The starting design is a nanobody (VHH) modelled against the ATP-dependent Clp protease adaptor ClpS from a Rhodothermales bacterium, and it meets a largely helical surface with all three CDR loops. Every structure and every effect on binding described here comes from a predictive model, not from measurement. Residues are numbered sequentially along each chain, without an antibody numbering scheme.

Target: MRMEEQIAVAVEVDEAPEEGVALGAPWFVILFNDEIHSFDEVVLQVMKATGCSMRRAASLTLKAHNSGQAGVYSGDIGECVRVQAVLSEIALRTELRG

Starting nanobody: QVQLVESGGGLVQAGGSLRLSCAASRSLSGLLGIGWYRQAPGKQRELVADILLLGLAVYADSVKGRFTIARDNAKNTAYLQMNSLKPEDTAVYYCNALTPDDPGDDLWGQGTQVTVSS

In CDR1, Leu32 rests against the target's Ile7, Phe39 and Leu62. In CDR2, Leu52, Leu54, Leu56 and Val58 together cover the target's Asp40, Val43, Leu44 and Met54, with Leu54 also reaching its Glu4, and the backbone of residues 54 to 56 hydrogen-bonds to Asp40. The target's Arg55 forms a salt bridge with the nanobody's Asp50 and meets CDR3 through Asn96 and Leu98, while the nanobody's Pro100 lies against target Ile7. Each step makes one or more swaps in the incumbent, the best design so far, and is compared with it.

The first step is L32D, and predicted affinity decreases. Leu32 sits among the target's Ile7, Phe39 and Leu62, whereas the aspartate variant cannot be placed reliably. The likely cost is a carboxylate that must shed water to enter a hydrophobic patch with no compensating charge.

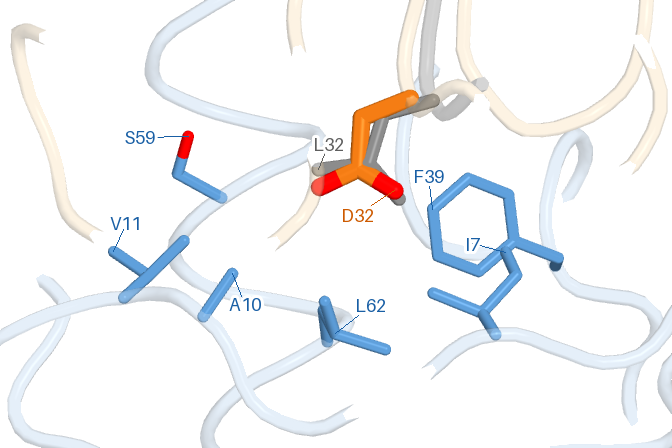
L32D, laid onto the earlier pose, is shown near target Ile7, Phe39 and Leu62, with the old side chain gray, the new one orange and target residues blue. Here and below, any dashes link polar atoms that lie close in one sampled model; some don't hold up in repeat predictions, and the text doesn't count them.

G35D also lowers predicted affinity. Gly35 in CDR1 only grazes the target's Arg55. An acid near that arginine might seem attractive, but the model finds no dependable binding mode, perhaps because there is little room for a side chain here.

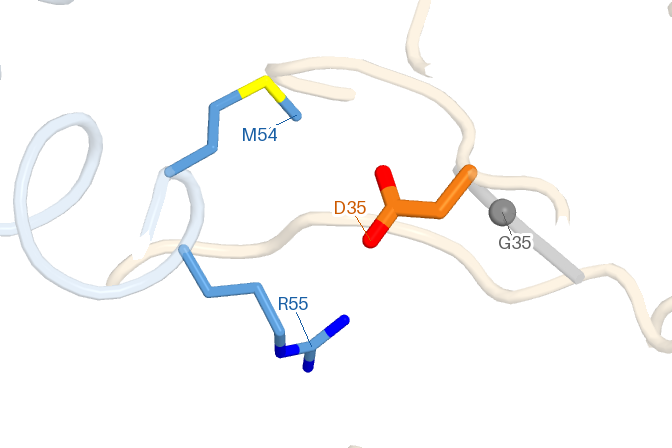
G35D is shown with target Met54 and Arg55.

With S29N/L52F/G55K/A97Y, predicted affinity decreases. The nanobody's Ser29 and Ala97 have little or no target contact, but Leu52 fits against target Asp40, Val43 and Met54, and Gly55 bonds to Asp40 through its backbone. Larger residues could crowd this part of CDR2, although the variant's placement is uncertain and no single swap can be blamed.

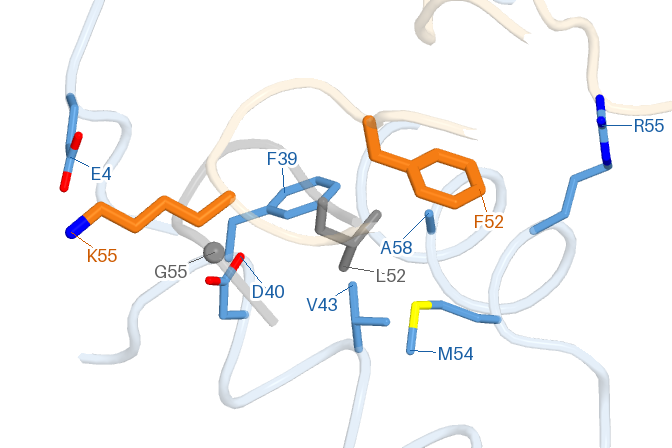
L52F and G55K are shown with target residues including Asp40, Val43 and Met54.

G33I leaves predicted affinity essentially unchanged. Where the CDR1 glycine only brushes the target's Arg55, isoleucine lies against both Arg55 and Ala58. The pose shifts, and the nanobody's Leu53 gains a backbone hydrogen bond to target Asp40 while its Leu98 loses contact with Arg55. Gains and losses appear to cancel, and the starting design remains the incumbent.

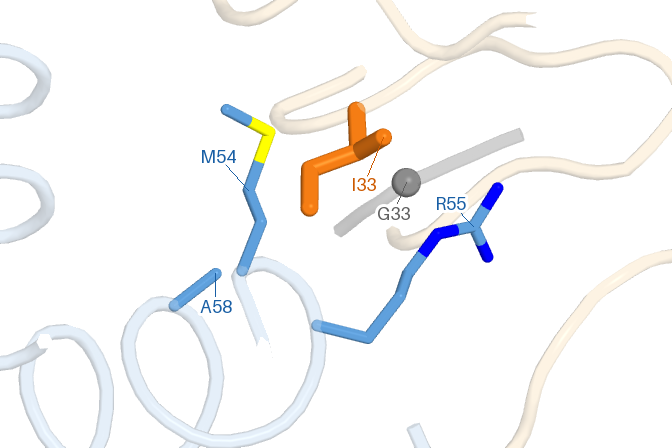
G33I is shown with target Met54, Arg55 and Ala58.

L32Y/G35Q/L98E/P100V brings a large decrease in predicted affinity. It alters the nanobody's contacts with the target's Ile7, Phe39 and Leu62 (through Leu32 and Pro100) and its approach to Arg55 (through Gly35 and Leu98). No convincing complex emerges. Added bulk at 32 and 35 is a plausible cause, but the swaps cannot be separated.

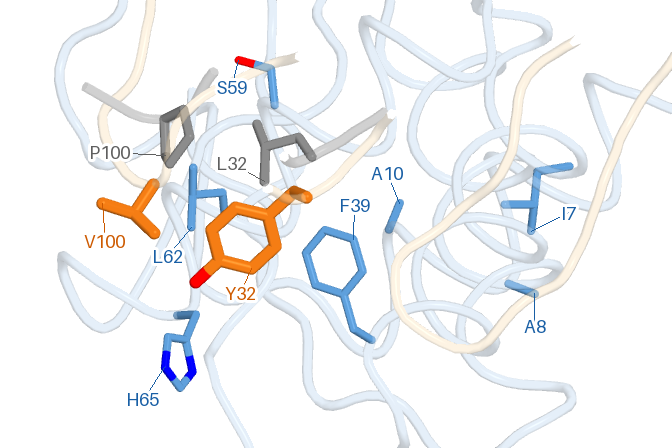
L32Y and P100V are shown with target residues including Ile7, Phe39 and Leu62.

For G33I/V58L/L98M/P103N, predicted affinity increases, and the variant becomes the incumbent. In a shifted pose, Ile33 covers the target's Met54, Arg55 and Ala58. Leu58 keeps the valine's contact with target Met54 and adds Met47, Met98 lies on target Ala58 and Ser59 instead of Arg55, and Asn103, like the proline before it, has no lasting contact. The nanobody's Leu53 gains a backbone bond to Asp40, while Asp50 loses its packing against Arg55, Asn96 its backbone bond to Arg55, and Leu56 its contact with Met54. Broader nonpolar coverage of the helical surface may explain the gain. G33I alone was neutral, so the benefit seems to need at least one of the other swaps.

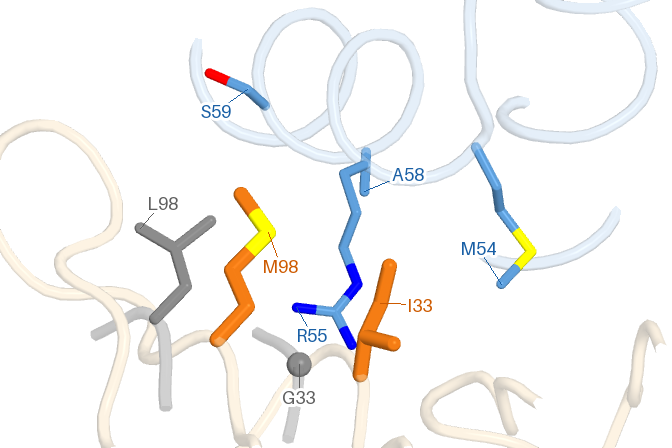
L98M and G33I are shown with target Met54, Arg55, Ala58 and Ser59.

S29R makes no appreciable difference to predicted affinity and is not kept. Ser29 in CDR1 skims the target's Glu4, and the arginine forms no persistent contact. A nearby opposite charge evidently does not guarantee a salt bridge.

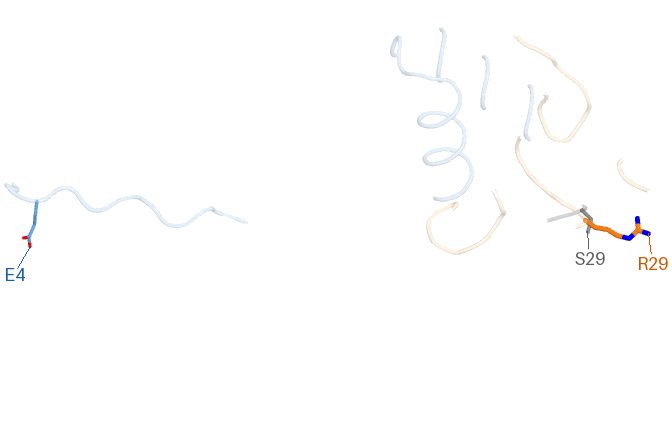
S29R is shown with target Glu4.

Under L32D/G35F/P100A/D106N, predicted affinity falls. In the incumbent, Leu32 contacts the target's Phe39 and Leu62, Pro100 also meets Leu62, and Gly35 and Asp106 sit at the fringe of target Arg55. The variant has no well-defined position on the target. L32D, already unfavorable alone, could account for this, leaving the effects of the others unknown.

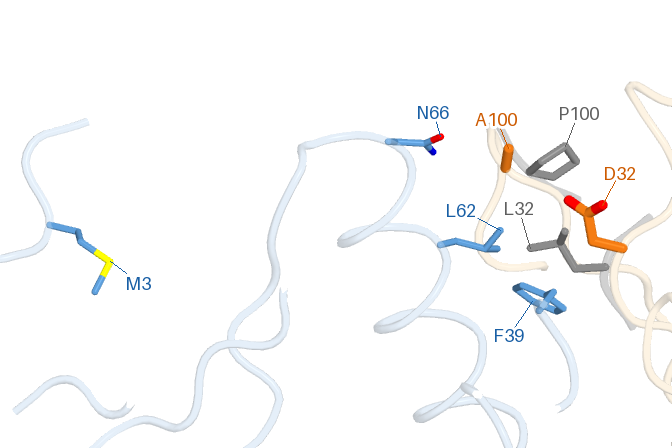
L32D and P100A are shown with target Met3, Phe39, Leu62 and Asn66.

The next step, I34R/G35D/L52I/D101N, decreases predicted affinity sharply, and the model cannot settle on a complex. Neither Ile34 nor Asp101 of the nanobody holds a steady target contact, but residue 34 usually points into a nanobody's core, where arginine could disturb the fold. G35D was unfavorable alone, and L52I reshapes the side chain facing target Asp40, Val43 and Met54. Any of these may contribute.

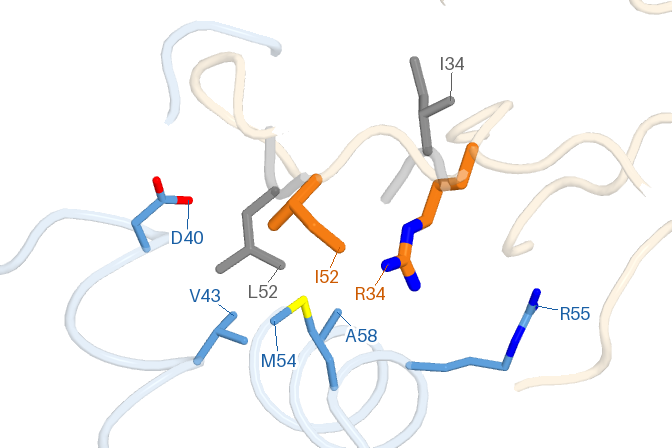
L52I and I34R are shown with target residues including Asp40, Val43 and Met54.

After L54E, predicted affinity is about the same, so the incumbent stands. The glutamate preserves the leucine's packing and backbone bond with target Asp40, and adds hydrogen bonds to the target's Ser38 and to the backbone of Phe39 and Asp40. However, it brings a negative charge close to Asp40, and the nanobody's Leu53 loses its Asp40 bond and its contacts with target Met3 and Phe39. These costs probably offset the new bonds.

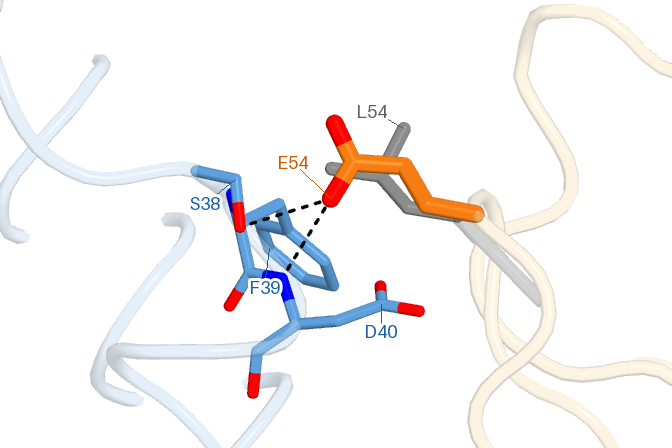
L54E is shown with target Ser38, Phe39 and Asp40, with the old binder laid onto the new pose.

Predicted affinity likewise holds level with P100S, which is not adopted. Pro100 rests on the target's Leu62, while serine makes only glancing contact with Ile7, Ala8 and Leu62 there. The proline's packing therefore seems to contribute little in this design.

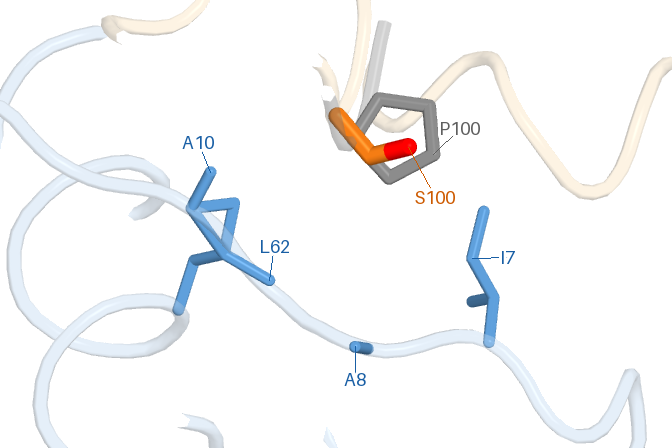
P100S is shown with target Ile7, Ala8, Ala10 and Leu62.

L56P increases predicted affinity and is carried forward. Leu56 contacts the target's Asp40 and Leu44 and bonds to Asp40 through its backbone. Proline, which lacks an amide hydrogen, keeps only the Leu44 contact. As the pose shifts, the nanobody's Gly55 also loses its Asp40 bond, while Leu52 gains contact with Leu44. The contacts alone do not clearly explain the improvement, but proline may stiffen the CDR2 turn in a shape that seats Leu52 better.

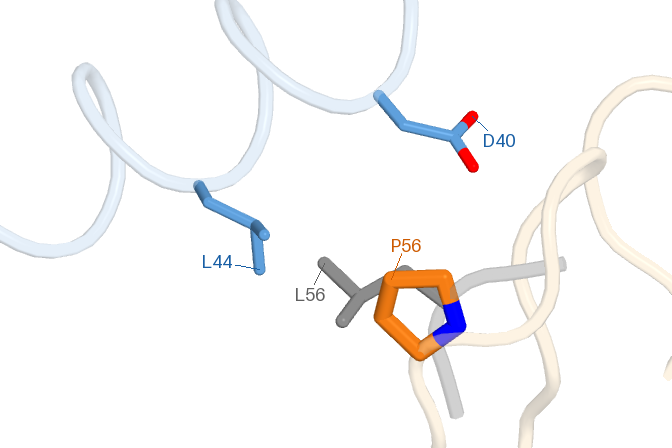
L56P is shown with target Asp40 and Leu44.

When L32D is applied to this new incumbent, predicted affinity drops steeply. Leu32 now nestles against the target's Met3, Phe39 and Leu62, and with aspartate the placement again becomes unreliable. The swaps accepted so far do not appear to relieve the need for a nonpolar side chain here.

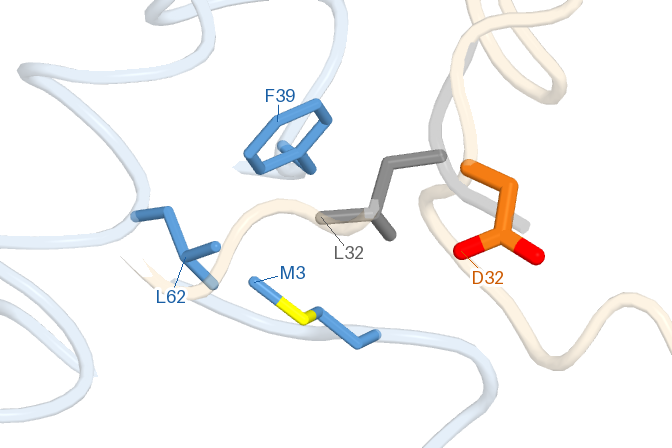
L32D, laid onto the earlier pose, is shown with target Met3, Phe39 and Leu62.

S29E/L32S/L53F/G55L produces a large decrease in predicted affinity, with no credible binding mode. In the incumbent, Ser29 makes no regular contact, Leu53 bonds to target Asp40 through its backbone, and Gly55 lies just within reach of that residue. Serine at 32 would leave the target's Met3, Phe39 and Leu62 poorly covered, consistent with the aspartate results, although bulkier residues in the CDR2 turn could also be responsible.

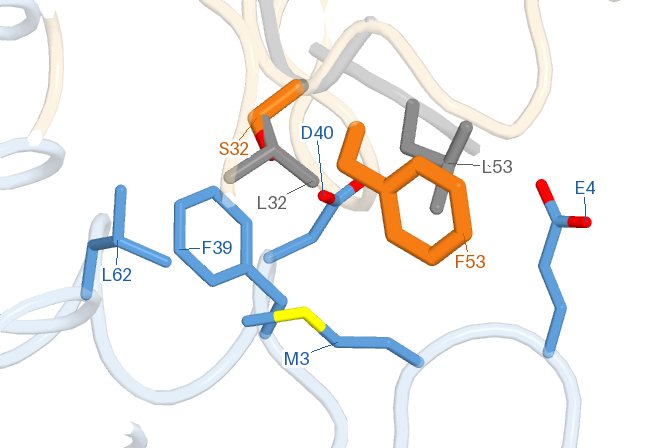
L32S and L53F, laid onto the earlier pose, are shown with target residues including Phe39, Asp40 and Leu62.

With P100L, predicted affinity barely moves, and the swap is set aside. Pro100 at this point makes a backbone hydrogen bond to the target's Asn66, whereas leucine only brushes Leu62 and Asn66. The pose shifts, and the nanobody's Ile33 loses contact with target Ala58. The larger side chain finds no firm contact of its own.

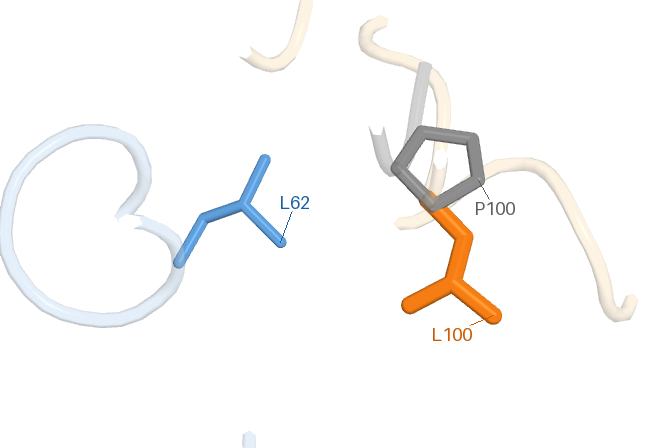
P100L is shown with target Leu62.

D105G raises predicted affinity and gives a new incumbent. Neither aspartate nor glycine at this CDR3 position has sustained contact with the target, so the effect is presumably indirect. In the shifted pose, the nanobody's Asn103 forms a backbone hydrogen bond to target Ser59 and lies against Lys63, and its Asp50 gains contact with target Met54. Glycine's flexibility, or the removal of a charge from an acidic loop, may let CDR3 settle along the helix.

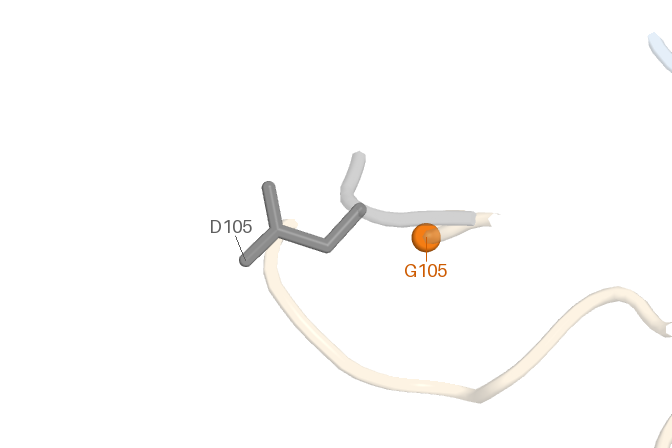
D105G is shown with no target residue close enough to be drawn.

Repeated on this background, P100L decreases predicted affinity. Proline and leucine both make only marginal contact with the target's Leu62, but the pose moves and the contacts just gained by the nanobody's Asn103 and Asp50 disappear. Since the same swap was neutral before D105G, the proline probably matters for supporting the new loop arrangement more than for its own contacts.

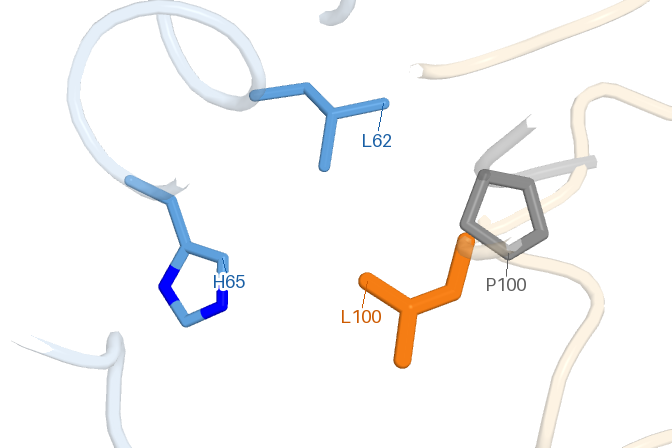
P100L is shown with target Leu62 and His65.

The best design overall carries G33I/L56P/V58L/L98M/P103N/D105G. Its predicted affinity is far higher than that of the starting design, and its modelled interface is of moderate confidence.

Final nanobody: QVQLVESGGGLVQAGGSLRLSCAASRSLSGLLIIGWYRQAPGKQRELVADILLLGPALYADSVKGRFTIARDNAKNTAYLQMNSLKPEDTAVYYCNAMTPDDNGGDLWGQGTQVTVSS

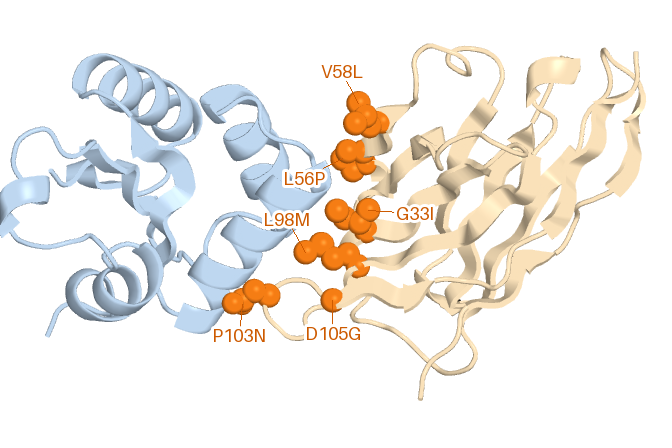
The whole final complex is shown with the target pale blue, the nanobody pale orange and the side chains that differ from the start as orange spheres.

Against this target, the predictions favor aliphatic side chains on the hydrophobic patches of its helices. The nanobody's Leu32 covers target Phe39 and Leu62, and its Leu52 spans Asp40, Val43, Leu44 and Met54, with Pro56 also on Leu44. Ile33 and Met98 of the nanobody extend the coverage across target Met54, Arg55, Ala58 and Ser59, although their benefit appears only in a combined step.

The favored polar contacts center on two charged target residues. Asp40 takes hydrogen bonds from the backbone of the nanobody's Leu53 and Leu54, where the side chain at 54 can be leucine or glutamate. Arg55 forms salt bridges with the nanobody's Asp50 and Asp106 and a hydrogen bond with its Asn96. Nearby, the nanobody's polar Asn103 meets target Ser59, Lys63 and Asn66. Loop shape also seems to count, with proline preferred at 56, glycine at 105 and, once that glycine is present, proline over leucine at 100.

The predictions most clearly disfavor aspartate at nanobody positions 32 and 35. Every other replacement tried for Leu32, Gly35, Leu52 or Gly55 also accompanies a decrease in predicted affinity, but only in combination with other swaps, so the case for keeping Leu52 and Gly55 is less certain.